Reading the Interface of a Minibinder, Mutation by Mutation

A methionine on a helix of 2,3-dihydro-2,3-dihydroxybenzoate dehydrogenase from Alcaligenaceae is the landmark of this binding site. Side chains from the first and second helices of a 63-residue minibinder gather around it, and the second helix also runs past the target's neighbouring loops. All structures and binding outcomes here are computed predictions, not measurements.

Target sequence: MYPEFQQQHVLISGAASGIGENVAQQLLALGARLTIIDLHADALNALAAQYPEHVLALGCDVGDFDAVANVVSQAEARFGSIDKLVCAAGRLQMGDITDLSAEQWQKTFTTNTNGVFNLCHHVGLRMKAQKRGAIVNISSNAATSPRMSMGAYAASKAAVTQMSRCLALELAAYNVRVNVVSPGSTDTPMQQAMWQQGSSRETVIAGSGPHYRLGIPLQKIATPAEIANGVLYLLSDQASHITLHDLRIDGGATLDQ

Starting binder sequence: SKEERYKEIARLALKYAESKGVKTVDDLETIVAFEWDQMAGLYGEEYPAIDKYAKKFIEEKNK

The two are predicted to dock like this:
């Protein structure tokens, strides 16, 4: 489907699990060369072992500005110029805002918001100079629809969304596109344990009045592949006239808010 | 029992998390953050208890 990914260099954060892992798997199947990042390099070993000539796996805390600079330099040394960037690393901190410690709040922003800034800064500078590139940042539908007990996460993702839109304007003149994917509920391998022990998908699909959740109009929970499909599209040449966009992939759960 | 079901769910979730390189509570909240977020999407009593047991099990293993 996307012939341009063959031999392209893509940098992906948060690649050990979730959306980042699925994006990495799809791009490797298409012949891309990947620099993959997660907090510990050993979290990436399965992908690296499966594609030893196409994967550079690096441990990095994306919240560390200088560590990210070093990772980007290593990526360039291994595979040359970075053609695409996917920022999927994140941190989840649950809790009512009035119950959170300052440290919990700060750690959430350091990973979610500063981490995306660090990657976009170092990679974006290079894309600006080379006058080509595409960036997709993973946000959340919680960035634009409030969620009980997720205030730090939601606020950090709202910052990612708006920062991405500003970056898209700044880089447009240099032939670099920047877009956002905002997922909703997604049926991951970890979630399968809950279904096997009697928890109900129907509860998630139906929503919750006490938690002010509307449910999912498409009557199903998304797969990680369905989210990754949007990421690949926005990275691809088929999206050549799309920038600034927040592609919400949540089955209608937030009524496109 | 209800508590033993929550412990079993926590063990299954951690088995998956360990396959992703999770070794500490911080790893649980970062490396598999998206997937842990999806578990939090379940409502009622299950998530707080499952989260508590999972974190306790990690801490006990690291002693």
């Amino acid at each position: 489907m996307y012939p341009e990914f063959q031999q392209q260099h893509v940098l992906i954060s948060g690649a050990a699990s979730g959306i980042g892992e699925n994006v990495a798997q799809q791009l490797l199947a298409l012949g891309a060369r990947l620099t993959i990042i997660d907090l510990h390099a050993d979290a990436l070993n399965a992908l690296a072992a499966q594609y030893p000539e196409h994967v550079l796996a690096l441990g990095c805390d994306v919240g560390d500005f200088d560590a990210v600079a070093n990772v980007v330099s290593q990526a360039e040394a291994r595979f040359g110029s970075i053609d695409k960037l996917v920022c999927a690393a994140g941190r989840l901190q649950m809790g009512d805002i009035t119950d959170l410690s300052a440290e919990q709040w700060q750690k959430t922003f350091t990973t979610n918001t500063n981490g995306v800034f660090n990657l976009c800064h170092h990679v974006g500078l290079r894309m600006k100079a080379q006058k080509r590139g595409a960036i997709v940042n993973i946000s959340s539908n919680a960035a634009t629809s409030p969620r009980m007990s997720m205030g730090a996460y939601a606020a950090s993702k709202a910052a990612v969304t708006q920062m991405s839109r500003c970056l898209a304007l700044e880089l447009a003149a240099y032939n670099v596109r920047v877009n956002v994917v905002s997922p909703g509920s997604t049926d991951t391998p970890m979630q399968q344990a809950m279904w096997q022990q009697g928890s109900s998908r129907e509860t998630v699909i139906a929503g919750s009045g006490p938690h002010y959740r509307l449910g999912i109009p498409l009557q199903k929970i998304a797969t990680p592949a369905e989210i990754a499909n949007g990421v690949l599209y926005l990275l691809s040449d088929q999206a050549s006239h799309i920038t600034l966009h927040d592609l919400r992939i949540d089955g209608g759960a937030t009524l496109d808010q | 029992s209800k508590e033993e079901r929550y412990k079993e769910i926590a063990r299954l979730a951690l088995k998956y998390a360990e396959s992703k390189g999770v070794k500490t509570v911080d790893d649980l909240e970062t490396i598999v953050a998206f997937e842990w977020d999806q578990m939090a999407g379940l409502y009622g009593e299950e998530y707080p208890a499952i989260d508590k047991y999972a974190k306790k099990f990690i801490e006990e293993k690291n002693k």

That methionine is target Met190. All mutations are in the binder, and each mutant is compared with its parent, the best design up to that point.

Variant E35D/Y43F has lower predicted affinity for the target than the parent. In the parent, Glu35 lies against target Gly18, Thr188 and Met190, and Tyr43 against target Ser208 and Arg213. The mutant cannot be placed reliably on the target. Aspartate's shorter reach or the missing tyrosine hydroxyl could be responsible.

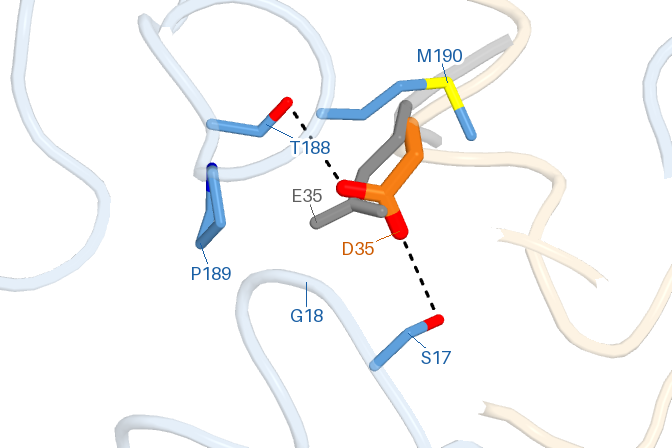
E35D near target Gly18, Thr188 and Met190, with the old side chain gray, the new one orange and target residues blue. Here and below, any dashes link polar atoms that lie close in one sampled model; only those that persist from model to model count as bonds in the text.

From what the model says, K23N with E29M likely diminishes binding greatly. The parent's Lys23 forms a salt bridge with target Asp42, while its Glu29 pairs with target Arg91 and shares a backbone hydrogen bond with target Leu92. No dependable complex emerges, but neither neutral replacement can form a salt bridge, which plausibly contributes.

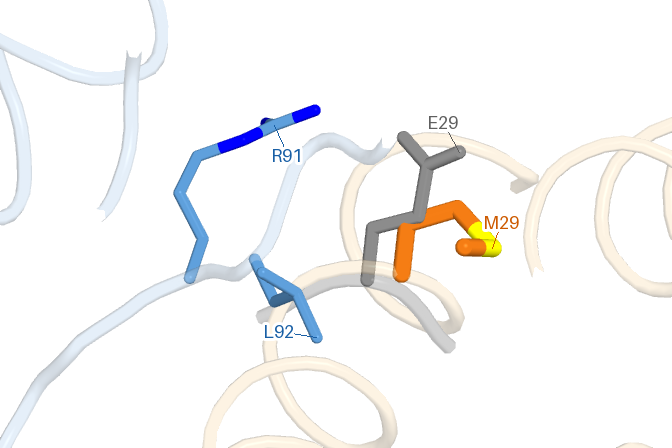
E29M beside target Arg91 and Leu92.

The computed verdict on Q38Y is reduced binding. Gln38, on binder helix 2, fits against target Ser185, Thr186 and Thr188 and hydrogen bonds to the Thr186 backbone. The mutant's placement is uncertain, but a rigid aromatic ring is probably too bulky beside this loop.

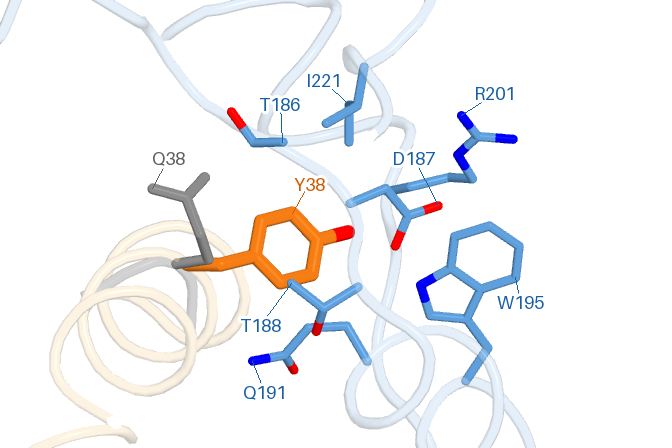
Q38Y among target Thr186, Thr188, Gln191 and Trp195.

Variant I9K/G21S has far lower predicted affinity and no trustworthy bound structure. Ile9 on binder helix 1 rests on target Met194 and Gln197, whereas the binder's loop residue Gly21 only grazes target Ala43. A charge may be unwelcome beside the methionine, or serine may strain a turn that suits glycine.

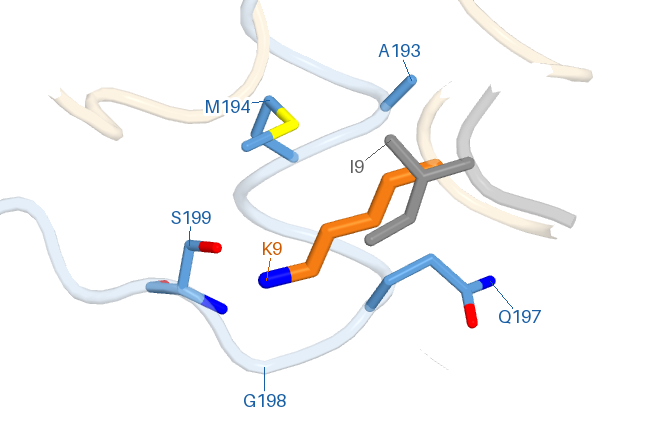
I9K, laid onto the parent's pose, near target Ala193, Met194 and Gln197.

According to the model, E45D with Y47F likely enhances binding greatly. Binder Glu45, in a loop, has no steady partner, but the shorter Asp45 touches and hydrogen bonds to target His211. On binder helix 3, Phe47 settles against target Met94, which tyrosine only brushed. Elsewhere, binder Asp37 gains a salt bridge to target Arg147 and binder Tyr43 engages target Met194 and Ser199, though binder Glu35 leaves target Gly18. This end of the binder seems to seat better, although neither mutation can be credited alone. The mutant becomes the parent.

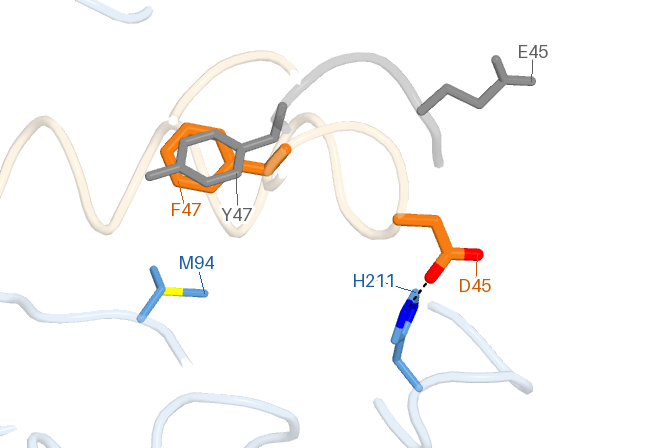
Y47F and E45D with target Met94 and His211.

The predicted verdict on Y16F with E35K is sharply reduced binding. The parent's Tyr16 covers target Pro189 and Met190, and its Glu35 now hydrogen bonds to the Met190 backbone. The mutant has no reliable pose. Lysine reverses the charge and cannot accept a hydrogen bond, making it the likelier cause, though the lost hydroxyl may also matter.

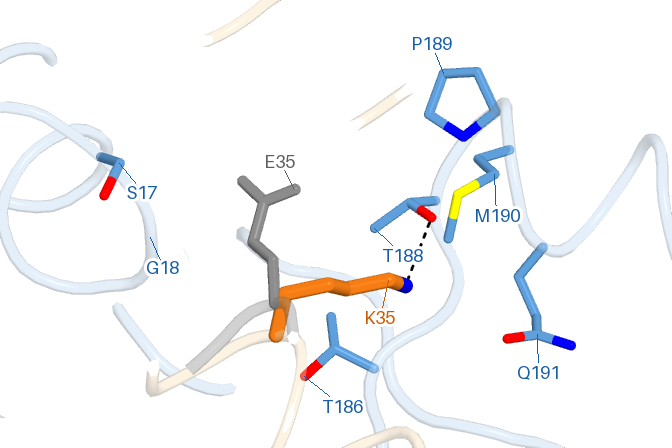
E35K near target Thr188, Pro189 and Met190.

Variant F34L/E35K has far lower modelled affinity, again without a credible complex. Binder Phe34 normally nestles among target Ile19, Pro183, Thr186 and Thr188, a space leucine would probably fill less well. A second setback involving E35K adds to the suspicion against lysine without isolating its effect.

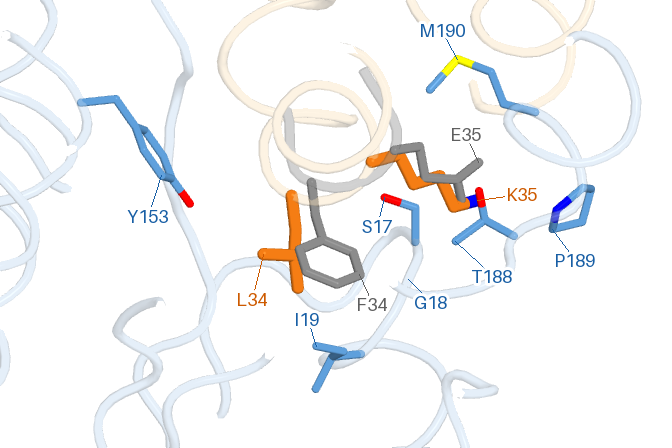
E35K and F34L near target Ile19, Thr188 and Met190.

From what the model says, Y16M with Q38S likely has little effect on binding. Binder Met16 preserves contact with target Pro189 and Met190 and reaches Ala193 too. Binder Ser38 keeps the hydrogen bond to the target's Thr186 backbone and bonds to Ser185 through its own backbone, but no longer leans on Thr186 or Gln191. Gains may offset losses, which include the salt bridge to target Asp42. The parent is retained.

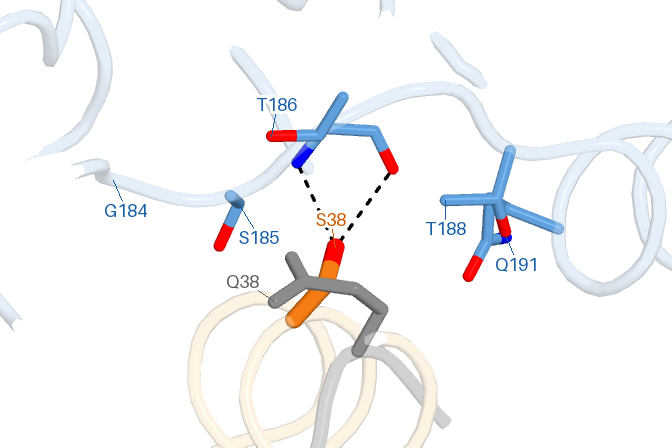
Q38S beside target Ser185, Thr186 and Gln191.

The computed verdict on W36Y with Q38E is greatly reduced binding, with no dependable placement. Binder Trp36 spans target Leu92 and Met190, which a smaller ring may fail to do. Glutamate at binder position 38 retains glutamine's shape but loses its hydrogen bond donor and brings a charge close to the target's Thr186 backbone. Either change could be costly.

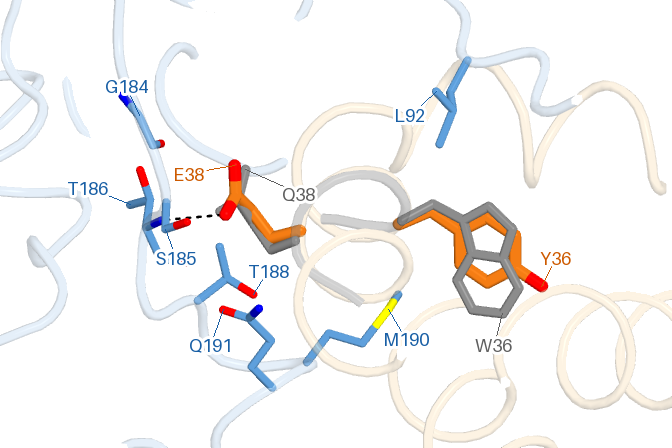
Q38E and W36Y with target Leu92, Thr186 and Met190.

Variant A17Y has lower predicted affinity than the parent. Ala17 on binder helix 1 hardly reaches target Met190, and tyrosine makes fuller contact. However, binder Val32 loses its contact with that methionine, binder Glu35 loses its hydrogen bond there, and binder Lys23 parts from target Asp42. The ring appears to crowd an already occupied surface.

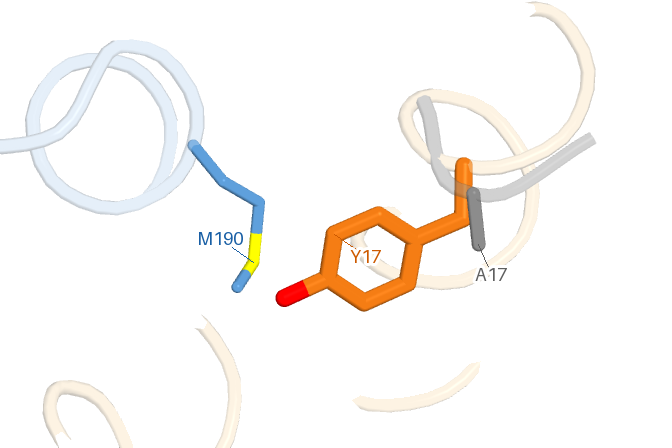
A17Y beside target Met190.

The model indicates that G41D likely enhances binding. Gly41, late in binder helix 2, offers only a backbone hydrogen bond to target Arg213. Aspartate forms a salt bridge with that arginine and a hydrogen bond with target Ser185, apparently making use of polar partners that glycine has no side chain to reach. The mutation is carried forward.

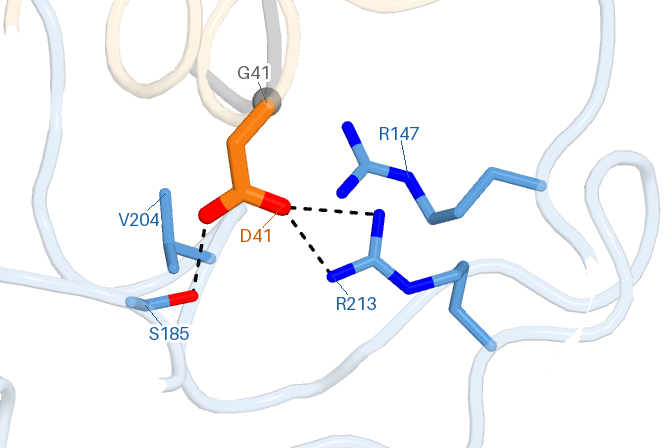
G41D among target Arg147, Ser185 and Arg213.

The predicted verdict on F34V with K55T is much reduced binding, and the mutant's position is unresolved. Lys55 on binder helix 3 merely skims target Gln93, so suspicion falls mainly on binder Val34. Valine is less favorable in helices and probably too short to fill the space between target Ile19 and Pro183.

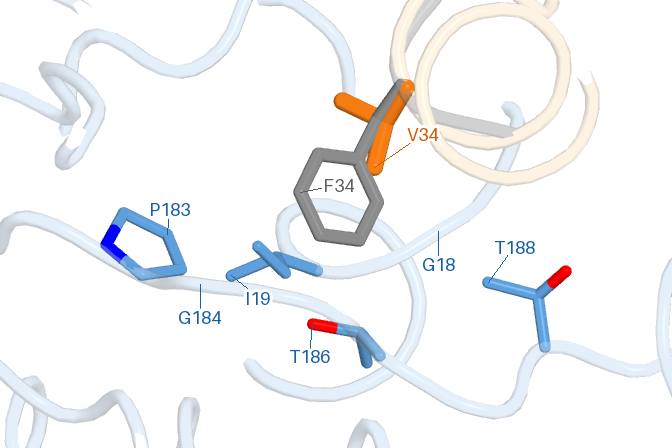
F34V near target Ile19, Pro183, Thr186 and Thr188.

Variant V32Y/F34Q has far lower computed affinity. Binder Val32 sits against target Met190, whereas tyrosine makes only glancing contact. Binder Gln34 hydrogen bonds to the backbones of target Ile19 and Ala88 but gives up the ring's contacts with Pro183, Thr186 and Thr188. The new hydrogen bonds seem a poor exchange for the packing lost at both positions.

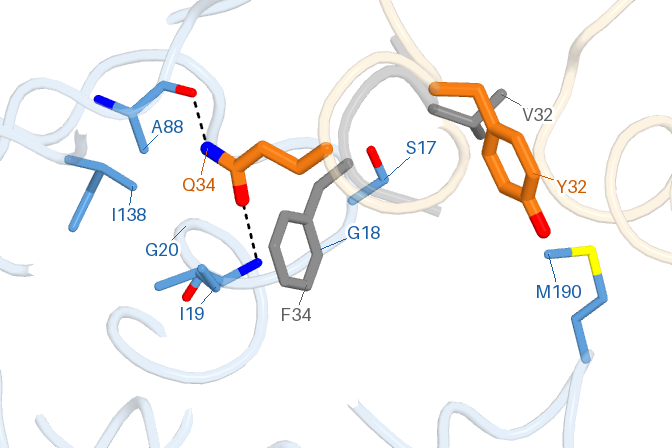
F34Q and V32Y with target Ser17, Ile19, Ala88 and Met190.

By the model's account, E35M with A40K likely diminishes binding severely, leaving no reliable complex. Methionine cannot reproduce the hydrogen bond from binder Glu35 to the target's Met190 backbone. Lysine puts a long, charged chain where the binder's small Ala40 meets target Met94. Their effects cannot be separated.

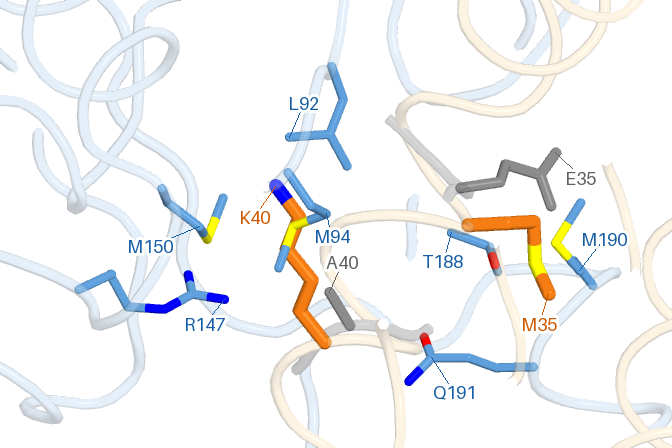
E35M and A40K, laid onto the parent's pose, near target Met94, Arg147, Thr188 and Met190.

The computed verdict on L12Y with D27E is reduced binding. Binder Tyr12 touches target Ala193, Met194 and Gln197 just as leucine does, and binder Glu27 preserves the hydrogen bond to target His40. Some packing elsewhere is lost at target Ser185 and Ser199 and gained at Met94, but the contacts do not clearly explain the decline.

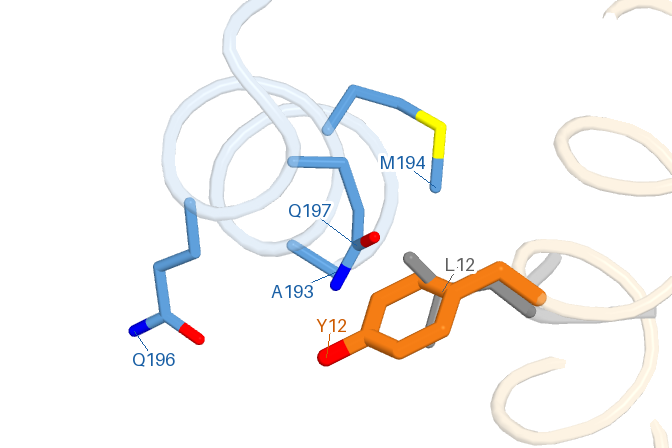
L12Y against target Ala193, Met194 and Gln197.

Variant I9L/E29Q has lower predicted affinity. Binder Leu9 meets target Met194 and Gln197, where isoleucine now makes little contact. Binder Gln29 hydrogen bonds to target Leu92 and Gln93 but forfeits the salt bridge with Arg91, and binder Asp26 separates from target Lys107. The lost charge pairing may outweigh the gains.

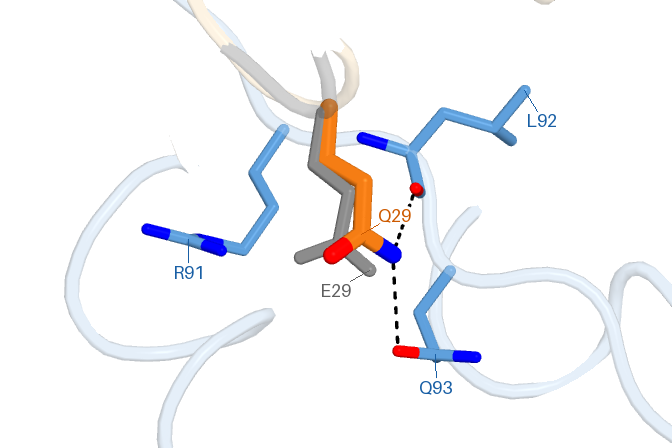
E29Q beside target Arg91, Leu92 and Gln93.

From what the model says, D37E with D41N likely enhances binding. Binder Asp37 pairs with target Arg147, whereas the longer Glu37 hydrogen bonds to target Ser140 and Tyr153 and lies against Met150 and Tyr153. Binder Asn41 trades the salt bridge with target Arg213 for a backbone hydrogen bond, keeps its bond to Ser185 and picks up Arg147. The mutations may be complementary, since one takes over the arginine that the other releases. Both are kept.

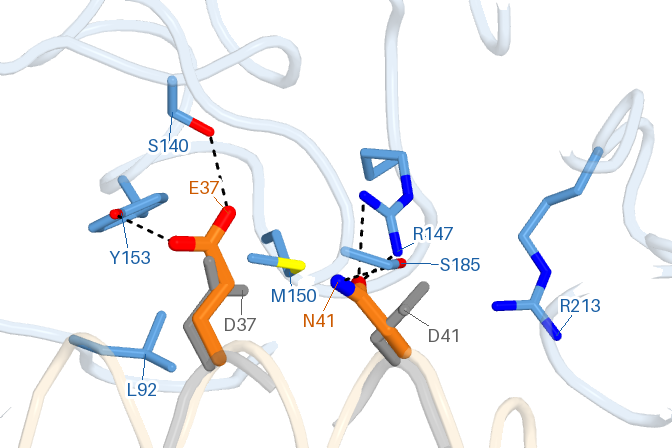
D37E and D41N among target Ser140, Arg147, Tyr153, Ser185 and Arg213.

The predicted verdict on T30N with L42E is reduced binding. Binder Thr30 rests on target Arg91, while asparagine shifts to target Leu39. Binder Leu42 is surrounded by target Gln191, Met194, Trp195, Thr203 and Val204, and glutamate replaces that packing with hydrogen bonds to target Gln191 and Ser199. A carboxylate probably suits this largely nonpolar patch poorly, though T30N may share the blame. The parent stands.

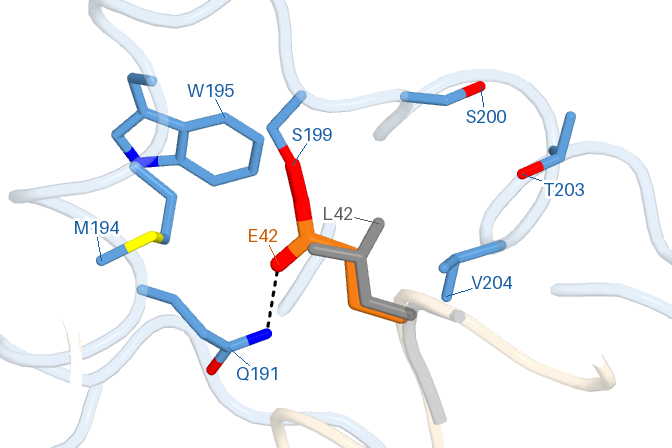
L42E near target Gln191, Met194, Trp195, Ser199 and Val204.

The best design overall carries D37E, G41N, E45D and Y47F relative to the start, and its predicted binding is far better.

Final binder sequence: SKEERYKEIARLALKYAESKGVKTVDDLETIVAFEWEQMANLYGDEFPAIDKYAKKFIEEKNK

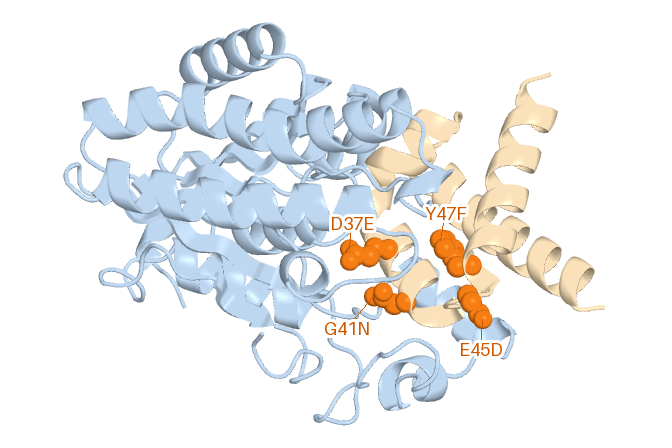
The final complex, with the target pale blue, the binder pale orange and side chains that differ from the start as orange spheres.

The predictions favor a binder whose second helix carries most of the interface. Its nonpolar side chains should match the available space: Phe34 beside target Ile19 and Pro183, Val32, Trp36 and Met39 around target Met190, and Leu42 by target Trp195 and Val204. Acidic side chains are favored at binder positions 26 and 29, facing target Arg91, and glutamate at binder position 35, by the Met190 backbone. Further along, the preferred combinations are binder Glu37 and Asn41 for target Ser140, Tyr153, Arg147 and Ser185, and binder Asp45 and Phe47 for target His211 and Met94.

The predictions disfavor bulky rings at binder positions 17 and 38. With less certainty, because the mutations come in pairs, they also argue against shrinking Phe34, neutralizing Glu29, replacing Glu35, or placing a charge at binder positions 9, 38, 40 or 42.